Q: How does a small helical protein hold on to a mostly greasy surface with only scattered polar groups? That is the problem this site on a PAP2 family protein from Cytophagales poses for an 87-residue minibinder.

Target: MTIRWLTCSLILTLQTLVGFGQVAADSAGTQQPTGRLPNPYALSWKVDGILLGTAAVTGLTSYLLEQQVTPYTVADLSRFDRSQVNAFDRGATYNWSPGAFRISDQALTGNFVATGLIALPVLFRHKGWATVPLMYIEVLAVPTLFQQTVKNIALRTRPYVYNPGAPLEPKLVANGRQSFFSGHAGTAFASAVFAAELFRQYYPNSKLKPVVWIVMLGLASTTSYMRYAAGYHYPSDILAGAALGSFLGWGIPKWHEVRNRPGLGQRMTIQPWHTGQASGLSMRLLLDSR

Starting binder: SDFLKKFLKVMVPFIKFVLKMISKILKDEDVDEEEKAWIKAMLRVGLELLHIYHYIQVSNPDLSDEEKEDYTEFHKQVSKLFKEALK

Co-folded model of the target and the binder:
Amino acid sequence: MTIRWLTCSLILTLQTLVGFGQVAADSAGTQQPTGRLPNPYALSWKVDGILLGTAAVTGLTSYLLEQQVTPYTVADLSRFDRSQVNAFDRGATYNWSPGAFRISDQALTGNFVATGLIALPVLFRHKGWATVPLMYIEVLAVPTLFQQTVKNIALRTRPYVYNPGAPLEPKLVANGRQSFFSGHAGTAFASAVFAAELFRQYYPNSKLKPVVWIVMLGLASTTSYMRYAAGYHYPSDILAGAALGSFLGWGIPKWHEVRNRPGLGQRMTIQPWHTGQASGLSMRLLLDSR
Amino acid sequence: SDFLKKFLKVMVPFIKFVLKMISKILKDEDVDEEEKAWIKAMLRVGLELLHIYHYIQVSNPDLSDEEKEDYTEFHKQVSKLFKEALK
């Protein structure tokens, strides 16, 4: 029963996604029934080279720095007192929860799945199917590898190291010194903001835009709060991660927008008509909108 | 402790709130029928993913019988909410 249930569920899921992609393509195709739509994003040697190069450099730097991280010894642990942690962050030093740790990972996985579901119809509808997947790889890789480098420089002691109620073993490995800043929060907010910005760009007239924001930010907030509840990160680690992640989730697709689209018609063809911001700033909505 | 149970109890009202927003959009006369069909397809995908999530949790040998029961109750309540939104 269980194997047949999973197989049937997977088949139904795939059939629905394929049908959904075809419905979305057909809906867009009422304006251009025989072809895929132009992509509002474009890959670029300059933009993608910088982003992937940054990921590679920070990844190598983090790897080399990781070799220098010396774990705490049992003797070191006697010196830790939670009063040494600032008042804003100190509450995390009371926390330890394997359940919260697991829920954080599940919410992060749900975030990736939800983003994939948003992106999948776009791959069928638009030219340059690889553009969105490559942008997403960059959105995940850049904050992840950058935060690993920062962790290996800052060597901030995780909250659970201060907690007598937490197990000894995690306190004696390099990960116990790798608190600042939260990779889960950074990745979750980067993915959430990316998904919402992607949806807004491809479906500018959909009333679902607030729903997408609420769902995606709900997943990212769950991921992030559960790192705090688990005893793995301070609020300041989480806020720093969320800020950087949100900036990159917004900025990376922004860097890929086609500034010199073939005429204004591509943006006009895709969007509902409403008063753009007039004047040269109409290039904004116009331009912009625009 | 009861951490999982408390978390799932908080998640049900949140999911209900989101599904109520979606139901309101499905009843909005200004939303065209193509977009409504698209939304219903997304809800069906969501329901299938909920079934898969439940299967994975109850098949996990590392979870207690109580934890598996908590996921089963969560699945039951949320499945009902999805089915109501699809009506």
């Amino acid at each position: 029963m269980t194997i047949r249930w999973l197989t049937c569920s997977l088949i139904l899921t795939l059939q629905t996604l394929v049908g959904f992609g075809q419905v979305a393509a057909d809906s867009a195709g009422t304006q251009q029934p025989t072809g895929r739509l132009p992509n509002p994003y474009a890959l670029s040697w300059k933009v993608d080279g910088i982003l992937l190069g940054t990921a590679a450099v920070t990844g190598l730097t983090s790897y080399l720095l990781e070799q220098q991280v010396t774990p705490y010894t049992v003797a070191d642990l006697s010196r830790f007192d939670r009063s040494q942690v600032n008042a804003f962050d100190r509450g995390a030093t009371y926390n330890w929860s394997p359940g919260a740790f697991r829920i954080s990972d599940q919410a992060l996985t749900g975030n990736f799945v939800a983003t994939g579901l948003i992106a999948l119809p776009v791959l069928f509808r638009h030219k340059g199917w690889a553009t969105v997947p490559l942008m997403y790889i960059e959105v995940l890789a850049v904050p992840t590898l950058f935060q690993q480098t920062v962790k290996n420089i800052a060597l901030r002691t995780r909250p659970y190291v201060y907690n007598p109620g937490a197990p000894l073993e995690p306190k004696l490995v390099a990960n116990g010194r790798q608190s600042f800043f939260s990779g889960h929060a950074g990745t979750a907010f980067a993915s959430a903001v990316f998904a919402a910005e992607l949806f807004r760009q491809y479906y500018p007239n959909s009333k679902l835009k607030p729903v997408v924001w609420i769902v995606m930010l709900g997943l990212a907030s769950t991921t992030s709060y559960m790192r705090y509840a688990a005893g793995y990160h301070y609020p300041s680690d989480i806020l720093a991660g969320a800020a950087l992640g949100s900036f990159l989730g917004w900025g990376i697709p922004k860097w890929h927008e086609v500034r010199n689209r073939p005429g204004l018609g591509q943006r006009m063809t895709i969007q509902p008509w409403h008063t753009g911001q007039a004047s040269g700033l109409s290039m904004r909505l116009l331009l912009d909108s625009r | 402790s009861d951490f999982l149970k408390k978390f799932l109890k908080v998640m049900v009202p949140f999911i209900k709130f989101v599904l109520k927003m979606i139901s309101k959009i499905l009843k909005d006369e200004d939303v065209d029928e193509e977009e409504k069909a698209w939304i219903k397809a997304m809800l069906r995908v969501g329901l299938e993913l909920l079934h898969i999530y439940h299967y994975i949790q109850v098949s996990n040998p590392d979870l207690s019988d109580e934890e598996k029961e908590d996921y089963t109750e969560f699945h039951k309540q949320v499945s009902k909410l999805f089915k109501e939104a699809l009506k």

A: It begins by laying two helices against the target's hydrophobic side chains, with polar contacts around them. All structures and binding effects here are computed predictions rather than measurements. Each variant is compared with the template, the best design so far, and mutations are always in the binder.

Q: Take V to T at position 31 and Q to N at 57. V31, in a loop, rests against target K207; Q57, in helix 2, grazes target Q106. Would this variant be preferred?

A: Yes, it is predicted to bind better and becomes the template. T31 hydrogen-bonds to K207 and N57 to Q106. Matching polar partners probably helps, though the credit cannot be divided.

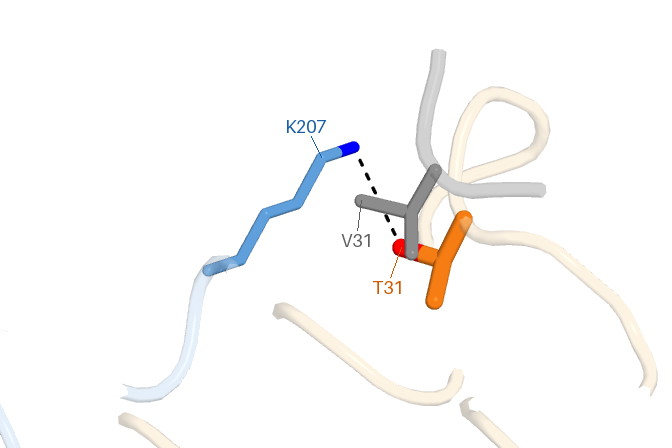
Position 31, V to T, beside target K207, with the old side chain gray, the new one orange and target residues blue. Throughout, dashed lines are the polar contacts of just the one model drawn; only those that persist from model to model count as bonds in the text.

Q: Are V to L at 18 and R to N at 44 harmful or helpful? V18, in helix 1, meets target V215; R44 has no lasting contact.

A: Harmful, by prediction. L18 reaches target I214 as well as V215, while N44 has no steady partner. The contacts don't explain the loss.

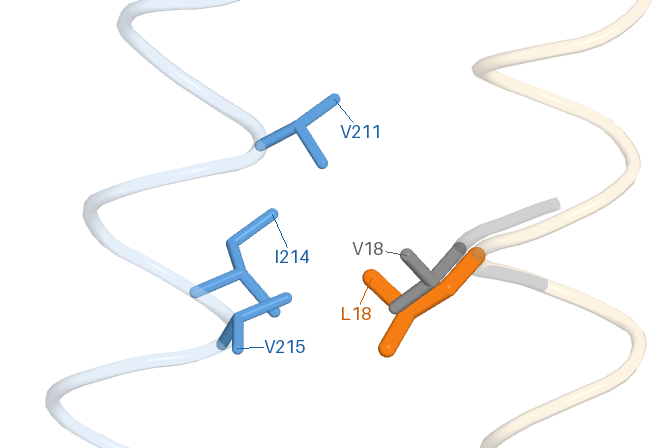
Position 18, V to L, with target V211, I214 and V215.

Q: Would R to K at 44 with Y to I at 55 be a step backward? Y55, in helix 2, lies against target M1 and L6.

A: More like standing still, in the predictions, so the template stays. K44 brushes target T16, I55 shifts to target W5, and binder E48 loses its hydrogen bond to target S9. This patch seems to tolerate rearrangement.

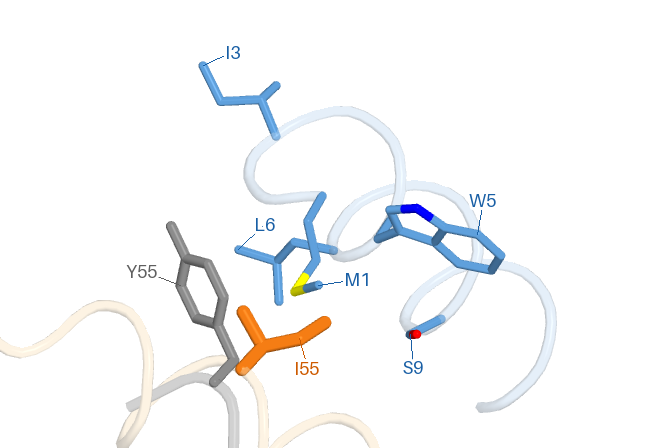
Position 55, Y to I, with target M1, W5 and L6.

Q: Would you expect D to W at 30 and A to Y at 41 to loosen the hold? Loop residue D30 skims target K207; A41, in helix 2, touches target F20.

A: Yes, the predicted hold loosens greatly, and no reliable bound arrangement emerges. The bulky rings may not fit, but either could be responsible.

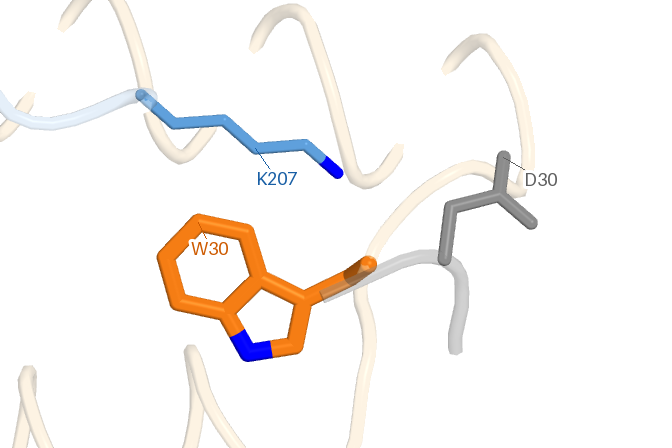
Position 30, D to W, near target K207, with the variant laid onto the earlier pose.

Q: How do H to L at 51 and Y to T at 53 affect the bound state? In helix 2, H51 touches target M1, and Y53 both presses against and hydrogen-bonds to target Q106.

A: The modelled bound state is strongly destabilised. L51 finds target L6, but T53 loses hold of Q106, presumably because threonine lacks tyrosine's reach.

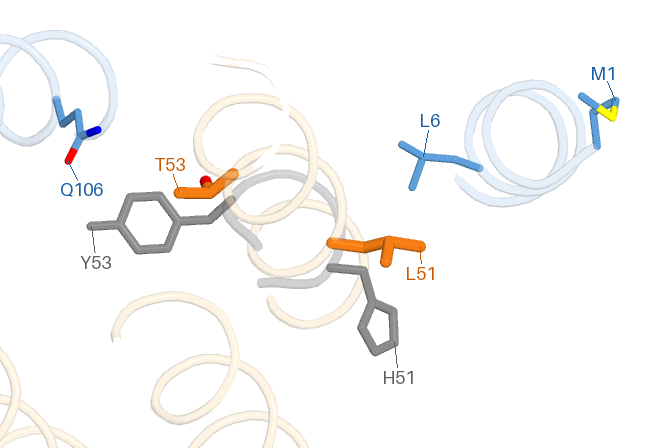
H to L at 51 and Y to T at 53, with target M1, L6 and Q106.

Q: Do A to W at 37 and E to Y at 48 make a weaker or stronger partner? In helix 2, A37 touches target F20 and E48 hydrogen-bonds to target S9.

A: Weaker, the predictions suggest. W37 meets target T16, and Y48 meets target L6, which binder Y55 no longer touches. The added bulk may disturb how the helix sits.

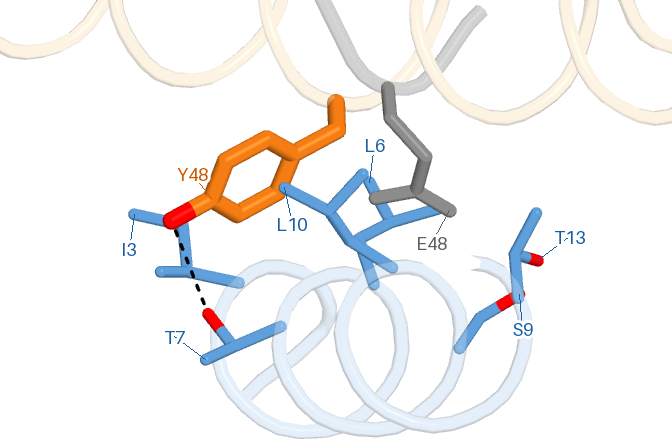
Position 48, E to Y, with target L6, S9 and their neighbours.

Q: Would H to V at 51 with Y to T at 55 be preferred? Both old residues touch target M1, and Y55 also L6.

A: No, neither design is predicted to bind better. V51 has no steady contact and T55 only grazes target T2. H51 looks dispensable, pointing to Y53 as the likelier loss in the earlier pair.

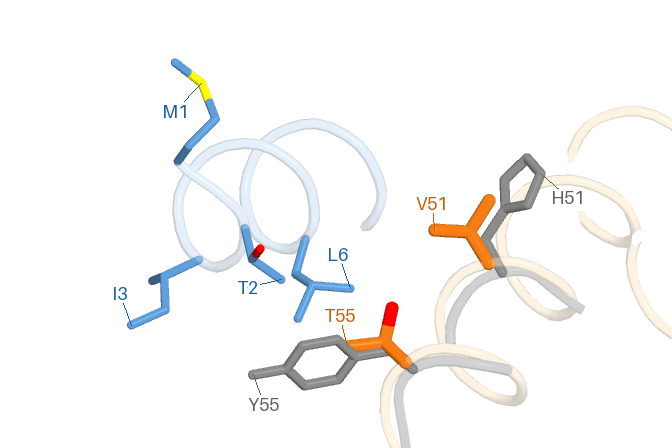
Y to T at 55 and H to V at 51, with target M1, T2 and L6.

Q: Are E to N at 35 and I to F at 39 harmful or helpful? In helix 2, E35 hydrogen-bonds to target S206 and the K207 backbone; I39 sits against target L208.

A: Very harmful, as computed, with no dependable placement of the binder. Asparagine may be too short for those bonds, or phenylalanine too large beside L208.

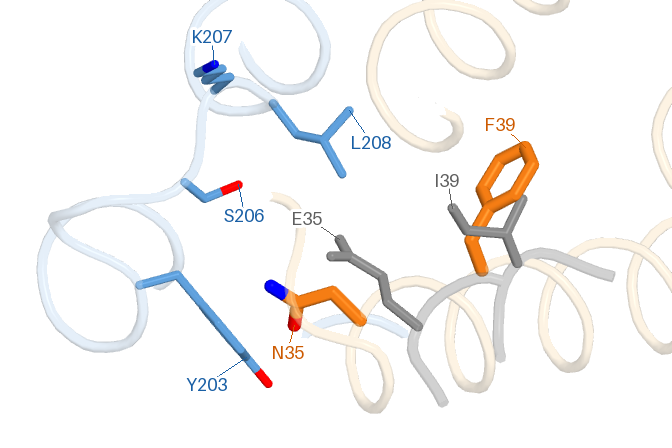
E to N at 35 and I to F at 39, with target S206, K207 and L208.

Q: Would P to G at 13 be a step backward? P13, in helix 1, has no regular contact with the target.

A: No, it is a predicted step forward, and the template takes G13. Glycine has no target partner either, so contacts offer no explanation. Proline disrupts a helix's backbone hydrogen bonding, and removing it may let helix 1 settle better.

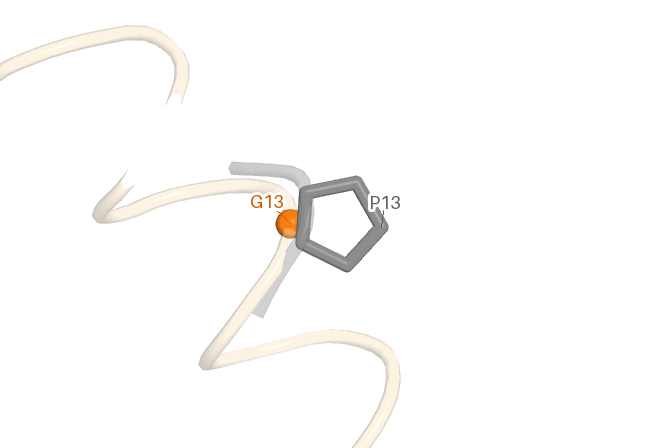
Position 13, P to G, with no target residue close enough to draw.

Q: Would F to M at 3 and N to M at 57 loosen the hold? F3, in helix 1, rests on target A100 and M226; N57 hydrogen-bonds to target Q106.

A: Yes, the modelled hold loosens sharply. M3 keeps only A100, and M57 touches Q106 without the hydrogen bond. Losing either the ring or the amide could account for it.

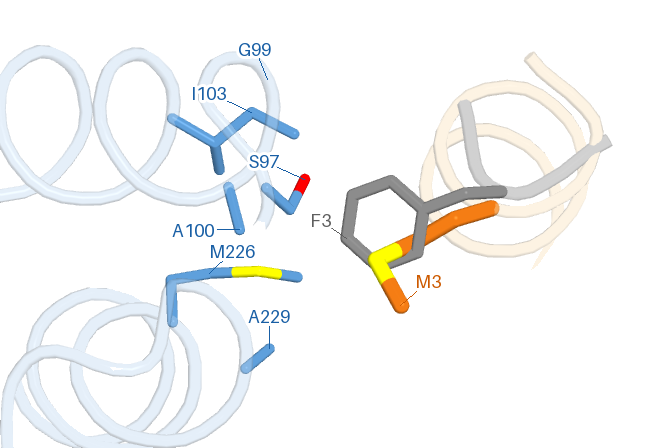
Position 3, F to M, with target A100, I103 and M226.

Q: What do W to Y at 38 and Q to E at 77 do to the bound state? W38, in helix 2, contacts target F20 and A24; Q77, in helix 3, has no steady partner.

A: They are predicted to stabilise it, and both enter the template. Y38 nestles among target L17, F20, F199 and L208, while E77 stays off the interface. The smaller ring plausibly fits this hydrophobic cluster better, though its effect is not isolated.

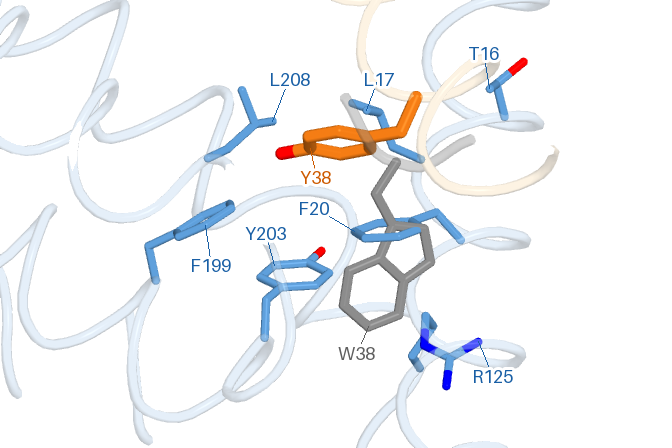
Position 38, W to Y, with target L17, F20, F199 and L208.

Q: Does A to S at 41 make a weaker or stronger partner? In this template, A41 touches target T16.

A: Apparently neither, by prediction, so alanine stays. S41 touches target T13 and hydrogen-bonds to T16, perhaps only repaying the cost of taking its hydroxyl out of water.

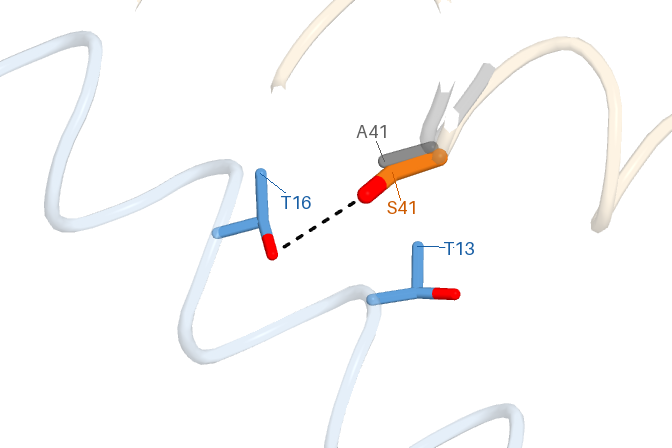
Position 41, A to S, with target T13 and T16.

Q: Would F to Y at 3 with A to E at 41 be preferred? F3 meets target A100 and M226, and A41 meets T16.

A: No, the template is predicted to bind better. Y3 keeps only M226, and E41 lies against target V23. A hydroxyl may sit poorly in the greasy patch, or glutamate may be too long.

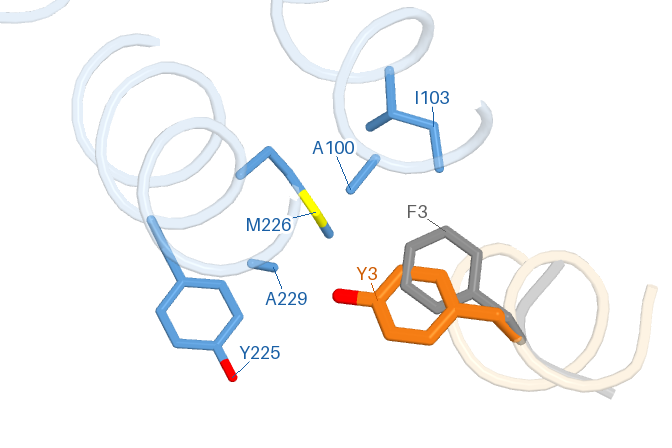
Position 3, F to Y, with target A100 and M226, the old binder laid onto the new pose.

Q: Are A to D at 41 and L to I at 63 harmful or helpful? A41 touches target T16, and loop residue L63 leans on target R102.

A: Roughly neutral in the predictions. D41 skims target T16, G19 and F20, and I63 keeps R102. Negative charge alone seems tolerable at 41.

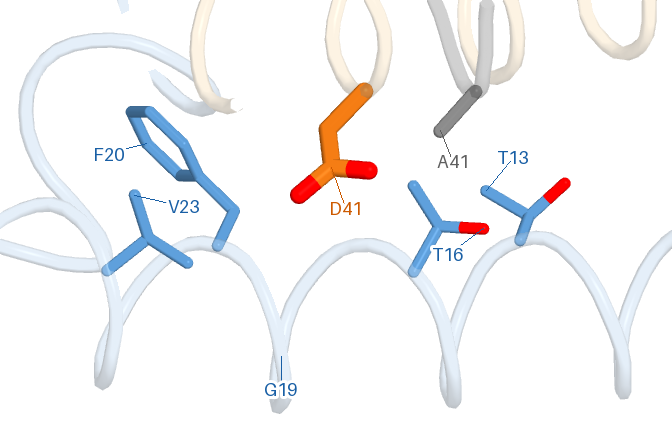
Position 41, A to D, with target T16, G19 and F20.

Q: Would F to T at 3 and E to W at 48 be a step backward? F3 rests on target A100 and M226; E48 here touches target M1, L6 and S9.

A: Yes, predicted binding worsens. T3 loses steady contact and W48 keeps only L6. Every variant replacing F3 or putting a ring at 48 fares worse, although each carries a second mutation.

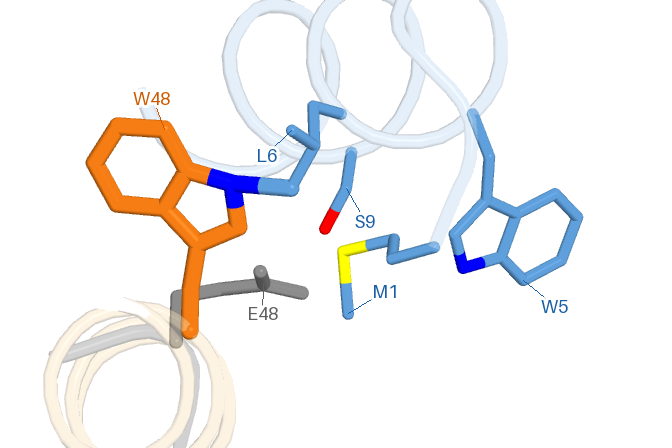
Position 48, E to W, with target M1, L6 and S9.

Q: Would D to E at 28 and E to N at 34 loosen the hold? Loop residue D28 forms a salt bridge with target K207; E34, in helix 2, touches target V23.

A: No, the computed hold is essentially unchanged. E28 keeps the bridge, binder D30 also pairs with K207, and N34 meets target S27. Either acid seems to serve at 28.

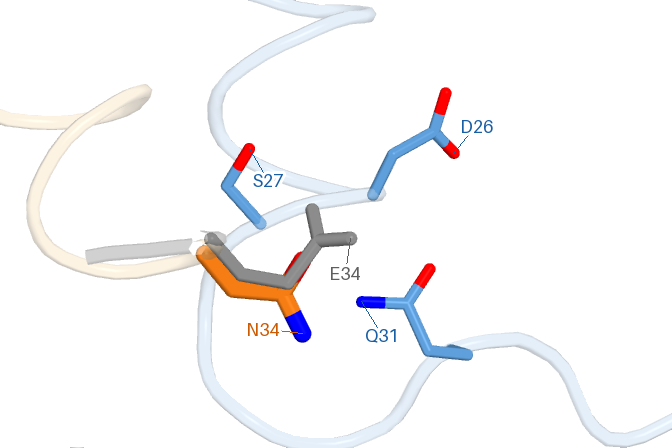
Position 34, E to N, near target S27, with the old binder laid onto the new pose.

Q: Which design is best overall?

A: The template carrying P to G at 13, V to T at 31, W to Y at 38, Q to N at 57 and Q to E at 77. It is predicted to bind far better than the start, with a confidently modelled interface.

Final binder: SDFLKKFLKVMVGFIKFVLKMISKILKDEDTDEEEKAYIKAMLRVGLELLHIYHYINVSNPDLSDEEKEDYTEFHKEVSKLFKEALK

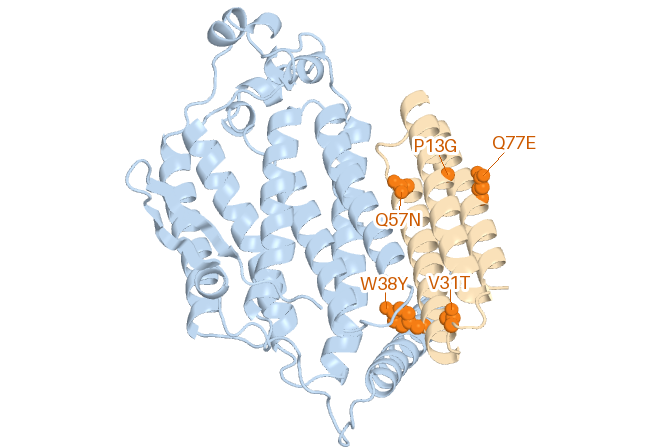
The final complex, target pale blue and binder pale orange, with side chains that differ from the start as orange spheres.

Q: What does this target want from a binder?

A: The predictions favor a hydrophobic face with well-placed polar partners. Binder F3 and F7 cover the patch around target M226, and F14, V18, M21 and I22 line target V211, I214 and V215, though most of these are never varied. Binder Y38 and I39 fit against the hydrophobic cluster around target L208.

Among polar groups, they favor an acid at 28, threonine at 31 and glutamate at 35 facing target S206 and K207, and tyrosine at 53 with asparagine at 57 bonding to target Q106. Binder positions 51 and 55 are forgiving, and 41 accepts small residues. They disfavor proline at 13 and, judging from paired mutations, replacing F3 or adding large rings at 30, 37, 39, 41 or 48.